The surface this nanobody covered on its target, a CENP-V/GFA domain-containing protein from Agaricomycetes, was a mix of strands, loops and helix, with exposed aromatic side chains set among charged ones. All structures and binding outcomes here were computed, with no affinity measurements behind them.

Target: MSCTSTSEIYRGGCYCGRISYAVTGKPILSAYCHCTQCQSIKAAVFSHTIHFPGSSFSWTHNAAMDVYHRKPGQDRYRCANCGTVVACYNTESNEWSVYGGQIERDEAGKIKHWELLKPTAHIFYDTRMLDVLDDLGKWDGYENSSNRIS

Starting binder, numbered sequentially along the chain: ELQLVESGGGLVQAGGSLTVSCAASGRTSSISFMGWSRQAPGKERELVAGIYYGRSPYYADSVKGRFTISRDNAKNTLYLQMNSLKPEDTAMYYCAARAFVKTPGGYYDFERYWGQGTQVTVSG

In silico complex, binder last:
Amino acid sequence: MSCTSTSEIYRGGCYCGRISYAVTGKPILSAYCHCTQCQSIKAAVFSHTIHFPGSSFSWTHNAAMDVYHRKPGQDRYRCANCGTVVACYNTESNEWSVYGGQIERDEAGKIKHWELLKPTAHIFYDTRMLDVLDDLGKWDGYENSSNRIS
Amino acid sequence: ELQLVESGGGLVQAGGSLTVSCAASGRTSSISFMGWSRQAPGKERELVAGIYYGRSPYYADSVKGRFTISRDNAKNTLYLQMNSLKPEDTAMYYCAARAFVKTPGGYYDFERYWGQGTQVTVSG
Repeated sequence: MSCTSTSEIYRGGCYCGRISYAVTGKPILSAYCHCTQCQSIKAAVFSHTIHFPGSSFSWTHNAAMDVYHRKPGQDRYRCANCGTVVACYNTESNEWSVYGGQIERDEAGKIKHWELLKPTAHIFYDTRMLDVLDDLGKWDGYENSSNRIS
Repeated sequence: ELQLVESGGGLVQAGGSLTVSCAASGRTSSISFMGWSRQAPGKERELVAGIYYGRSPYYADSVKGRFTISRDNAKNTLYLQMNSLKPEDTAMYYCAARAFVKTPGGYYDFERYWGQGTQVTVSG
């Protein structure tokens, strides 16, 4: 049986549509991140973060983009019109982080390609704002390279 | 805090082999990258090989096919096997790590860590 390579393109962007991107290929990581950086920057309980190699990412529309240069190696992109934080580029690893809730949705409002993009774990779980009672592993750092909390 | 201690450097003949090791201790649970950089006298530090979380190892072109990086997660130890050594490989070899750690203020942030280095000298 031959394995057919997918050509799936995952599209996402800001709320108002002025910033959009495409990513392809297999994620390096897809997780629910409970770290305090994600909580603060996203004003969120936790964030569905999905990491891709730099070669997998391209902007499709970026006319209203603003960049926060937080540290050497962390460029955080947001829409200057609607304020949506859309991506983070790590120049040291050449990786992009995108966020699952901003991926294109189908007619029923579900995230397209969920089976390919869904998280495999909860990470940085020690600063969680709530206990999550799903079947995913809960780790105090990265999945399979930190202590499993549950 | 995360500490990195290199060992295994020394003097070796050209064409020979050497393994350098880096033991990580302390807060190792959030390491996103471990690697080896080297610096020869009068030269800039260069990343030689590295392992990013969830990715295949990276190698600089100057060492591809000769050097092999590996990590023993149980021992929290990074290895660099160096074969077919050349005089040009003479340098101080530094273990490097990047980790996403909780700071004193309670926020997670990216921090960089370096060992003190181990000298590799290749005589030709």

Step 1 paired S29->N in CDR1 with Y108->T in CDR3. S29 had rested on target S146, while Y108 had lain against target C35, F124 and T127, hydrogen bonding to D126 and, through its backbone, to T36 and Q37. Introduced into the binder, the pair gave a predicted affinity that was about conserved, and the start remained the running best. N29 only grazed target S145, but T108 still met C35, F124 and T36, which may have been enough.

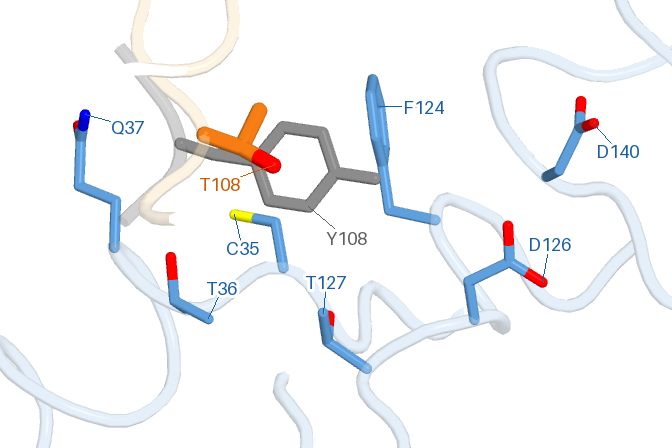
Y108->T near target C35, T36, F124 and D126, with the old side chain gray, the new one orange and target residues blue. Only one of the repeated predictions is pictured each time, with dashes for its possible hydrogen bonds; some don't hold up in repeat predictions, and the text doesn't count them.

Step 2 combined G54->E in CDR2 with F100->Y in CDR3. G54 had brushed target I28, and F100 had sat against C35, Q37 and F124. Following these swaps, modelled binding was essentially unaltered, and neither was kept. The binder shifted, bringing E54 to target S145 and Y100 to F124 and Y142. New contacts with target S93 and I28 perhaps offset others lost at S146, F124 and E143.

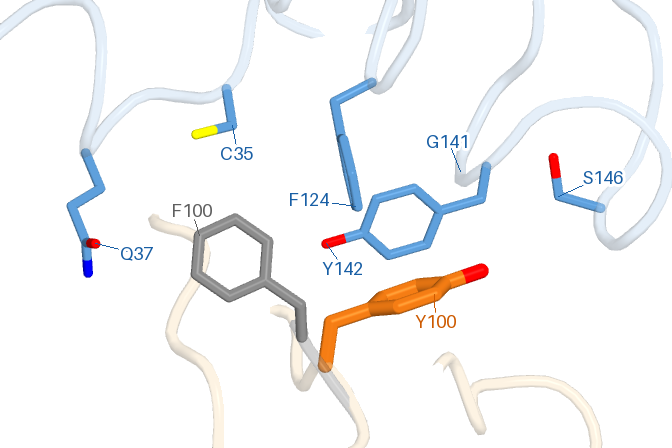
F100->Y with target C35, Q37, F124 and Y142.

Step 3 made Y53->A in CDR2 and K102->R in CDR3. Y53 had contacted target L29 and Y142 and hydrogen bonded to the E143 backbone. K102 had formed a salt bridge with target D126 and touched T127. For this variant, expected binding was far weaker than the running best's. No reliable pose emerged. Losing the ring was a plausible cause, though arginine could have contributed.

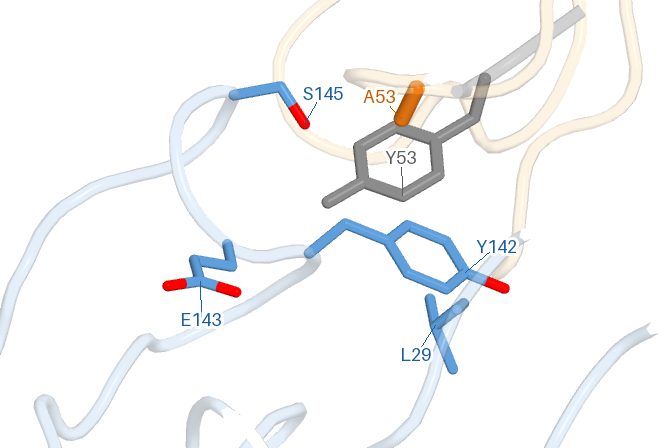
Y53->A with target L29, Y142 and E143.

Step 4 tried Y108->H alone, replacing the ring that lay on target C35, F124 and T127. The swap left predicted affinity roughly conserved and was not kept. Histidine preserved that packing and both backbone bonds, and its side chain bonded to target T36 instead of D126. Binder K102 lost its salt bridge, and binder F110 its bond to target K71. Together with step 1, this suggested that tyrosine was not essential here.

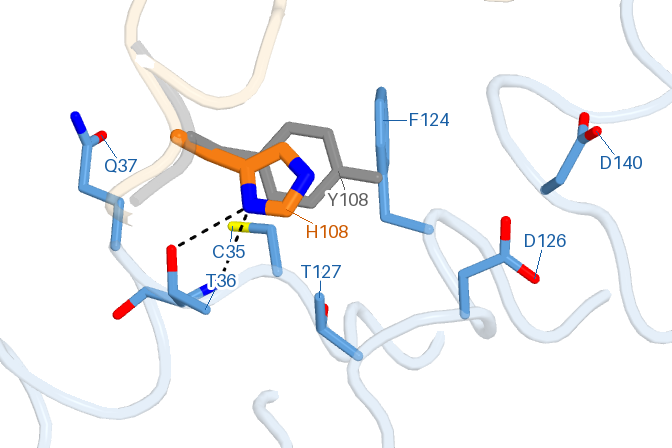
Y108->H with target C35, T36, F124 and T127.

Step 5, K102->Q, changed the lysine paired with target D126. Following the swap, computed binding was reduced. The binder could not be placed with confidence. Glutamine's lack of charge was a likely factor, although step 4 had tolerated losing the salt bridge with the lysine still present.

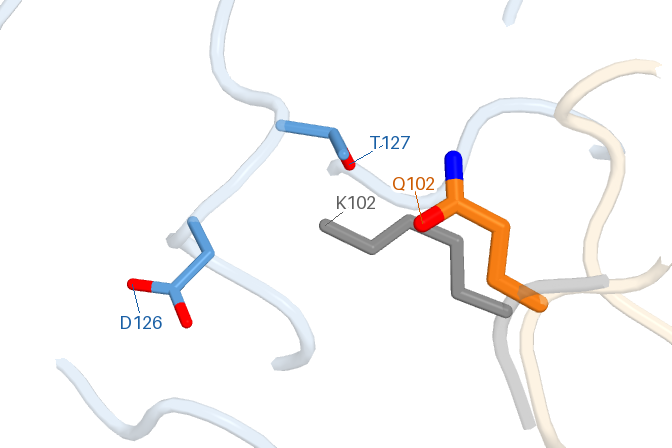
K102->Q with target D126 and T127.

Step 6 joined R55->Y in CDR2 to E111->D in CDR3. R55 had touched target I28, bonded to the S93 backbone and formed a salt bridge with E95, while E111 had paired with target K71. Expected binding for the variant was weaker than the running best's. Its pose was uncertain, but removing one charge and shortening the reach of another could have disturbed either bridge.

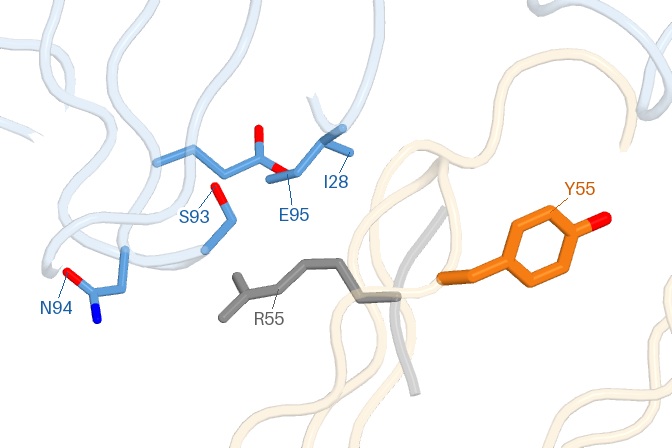
R55->Y with target I28, S93 and E95.

Step 7 repeated R55->Y, beside target E95, and added F100->N at the ring that met target C35, Q37 and F124. Together they gave a predicted affinity that was severely compromised. There was no dependable pose. The steeper fall than in step 6 hinted that a small polar side chain was a poor substitute for the ring at 100.

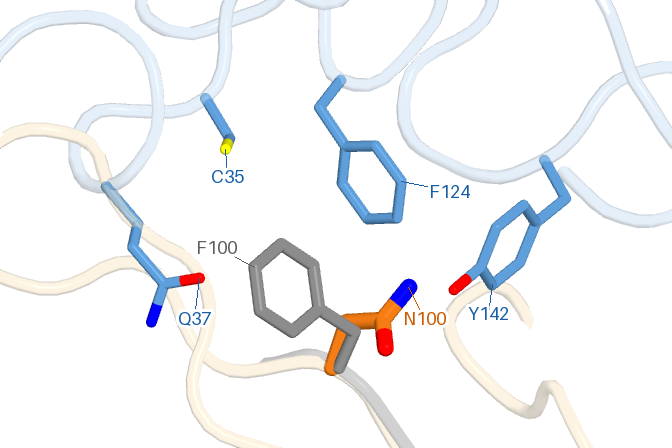
F100->N laid onto the earlier design's pose, with target C35, Q37 and F124.

Step 8 made two CDR3 swaps, K102->L and R112->F, at residues that had formed salt bridges with target D126 and E92 respectively. Afterwards, modelled binding was reduced. The new contacts could not be trusted. Since removing the charge at 102 had been costly in step 5, leucine might have accounted for the decline.

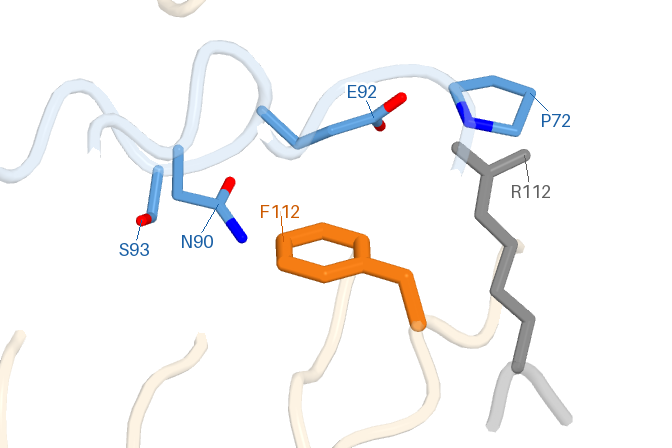
R112->F with target N90, E92 and S93.

Step 9 was Y52->H in CDR2, where tyrosine had leaned on target S93 and hydrogen bonded to the E92 backbone. This variant was expected to bind far more weakly than the running best, still the starting design. No clear pose was found. The smaller, more polar histidine probably could not supply both the packing and the reach of tyrosine.

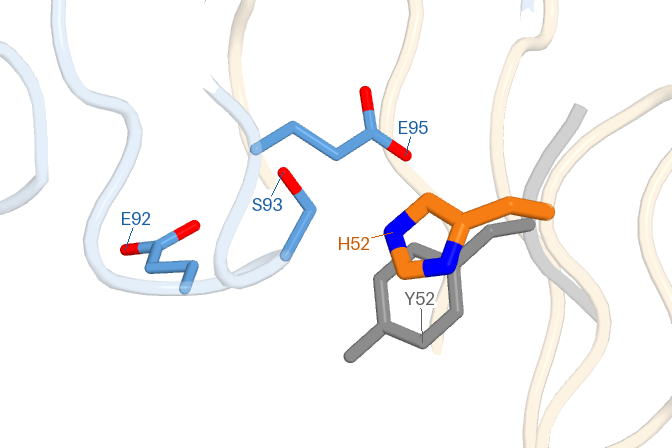
Y52->H laid onto the earlier design's pose, with target E92, S93 and E95.

Step 10 brought together F100->Y and R112->F, changing the ring on target C35, Q37 and F124 and the arginine paired with target E92. The pair gave a greatly improved predicted affinity and became the running best. The binder shifted, setting Y100 against target F124 and Y142, and F112 against E92 and S93. Binder F33 and L47 reached target S93, and binder Y52 reached I28, while binder S29 and S30 let go. Step 2 had shown a similar rearrangement, so Y100 may have encouraged a pose that F112 then suited. Neither swap was tested alone.

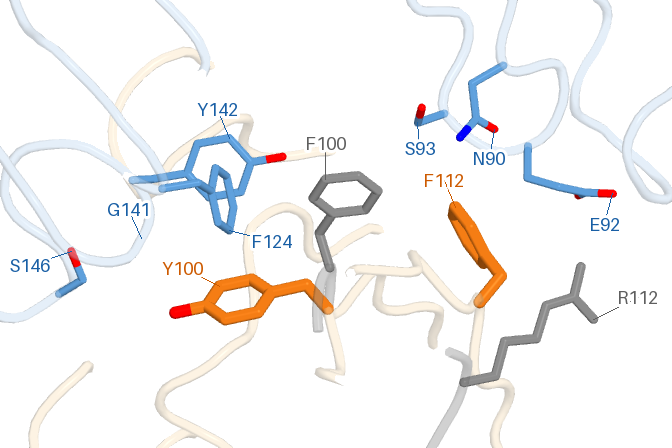
F100->Y and R112->F with target E92, S93, F124 and Y142.

Step 11 tried Y52->I. In the new pose, Y52 had nestled against target I28, S93 and E95 and bonded to the backbones of S93 and N94. Following the swap, computed binding was sharply reduced. The model offered no firm placement. With histidine also costly, the site seemed to need both a large ring and a hydroxyl at its tip.

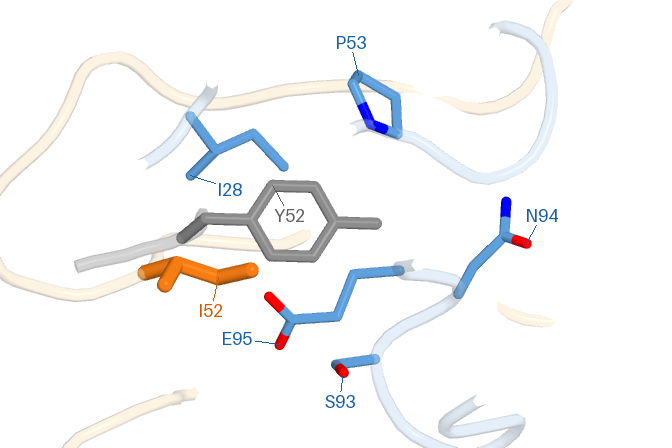
Y52->I with target I28, S93, N94 and E95.

Step 12 combined Y53->N and Y58->S in CDR2. Y53 had contacted target I28, L29, E95 and Y142 and hydrogen bonded to H51 and E95, while Y58 had bonded to target N94. For this variant, expected binding was much weaker than the running best's. N53 held only a bond to target S145, and S58 made no lasting contact. A few gains elsewhere apparently could not replace the two tyrosines, whose separate shares stayed unknown.

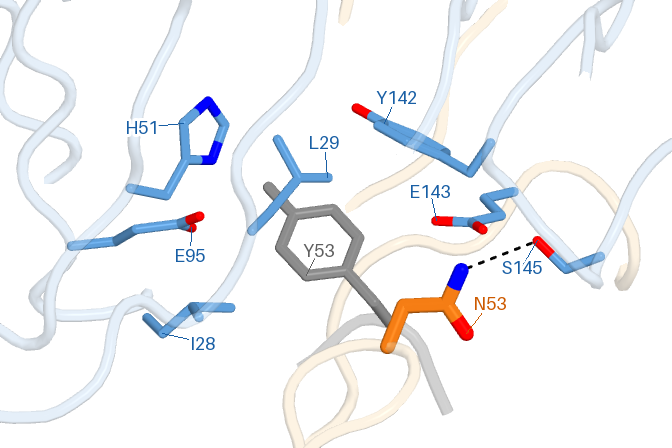
Y53->N with target I28, L29, H51, E95, Y142 and S145.

Step 13 made S32->D in CDR1, where serine had rested on target Y142. Introduced into the binder, it improved predicted affinity and was carried forward. Aspartate kept the contact and added a hydrogen bond to Y142, plausibly the source of the gain, since a carboxylate is a good acceptor for a tyrosine hydroxyl. Binder R98 also gained a bond to target S93, while binder Y108 and F110 lost some packing.

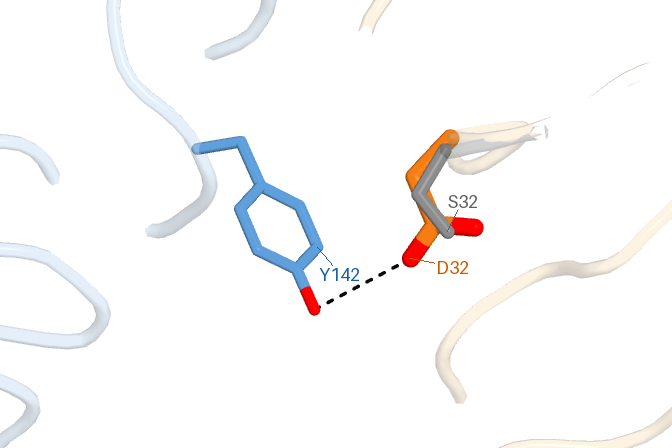
S32->D with target Y142.

Step 14 paired S56->T in CDR2 with G106->K in CDR3. S56 had sat against target I28, and G106 had skimmed T36 and T127. Following both swaps, modelled binding was enhanced, and the variant became the running best. Neither new side chain did more than graze the target, so their own contacts did not explain the result. The effect may have been indirect, as binder K102 now reached target F124 and the D140 backbone, and binder Y107 reached Q37.

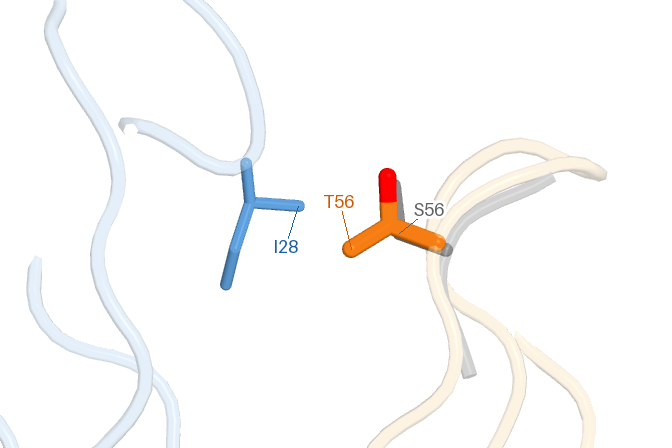
S56->T with target I28.

Step 15 was Y107->L in CDR3. The tyrosine had lain along the target's helical T36, Q37 and S40, hydrogen bonding to S40. Expected binding was weaker than the running best's, and the swap was dropped. Leucine touched only T36, and binder K102 and Y108 each lost some packing. A shorter side chain with no hydroxyl probably could not span this stretch of helix.

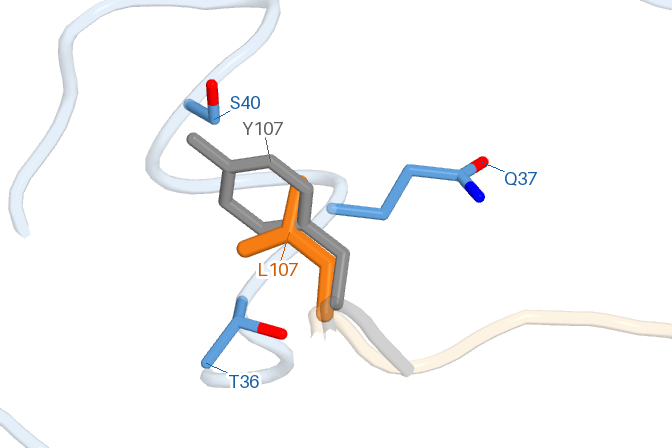
Y107->L with target T36, Q37 and S40.

The best design overall came from step 14. It carried S32->D, S56->T, F100->Y, G106->K and R112->F, and was predicted to bind far better than the start, through a confidently modelled interface.

Final binder: ELQLVESGGGLVQAGGSLTVSCAASGRTSSIDFMGWSRQAPGKERELVAGIYYGRTPYYADSVKGRFTISRDNAKNTLYLQMNSLKPEDTAMYYCAARAYVKTPGKYYDFEFYWGQGTQVTVSG

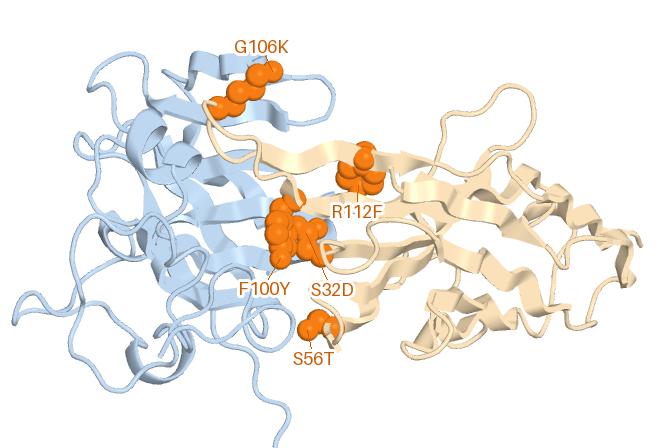
The whole final complex, with the target pale blue, the binder pale orange and side chains that differ from the start as orange spheres.

Against this target, the predictions favored aromatic side chains that could also hydrogen bond: binder Y52 and Y53 around target I28 and E95, and binder Y107 along the helix. They favored Y100 and F112 as a pair, the first on target F124 and Y142 and the second on N90 and E92, along with an acceptor at binder position 32 facing Y142. T56 and K106 helped together, for unclear reasons. Complementary charges completed the modelled interface, with binder K102 on target D126, R98 on E95, D109 on R70 and K71, and E111 on K71. Binder position 108 made broad contact but tolerated histidine. The predictions argued against replacing Y52 or Y107 with smaller residues and against removing the charge at 102. Less certainly, because those swaps came in pairs, they also argued against small side chains at 53, 58 and 100.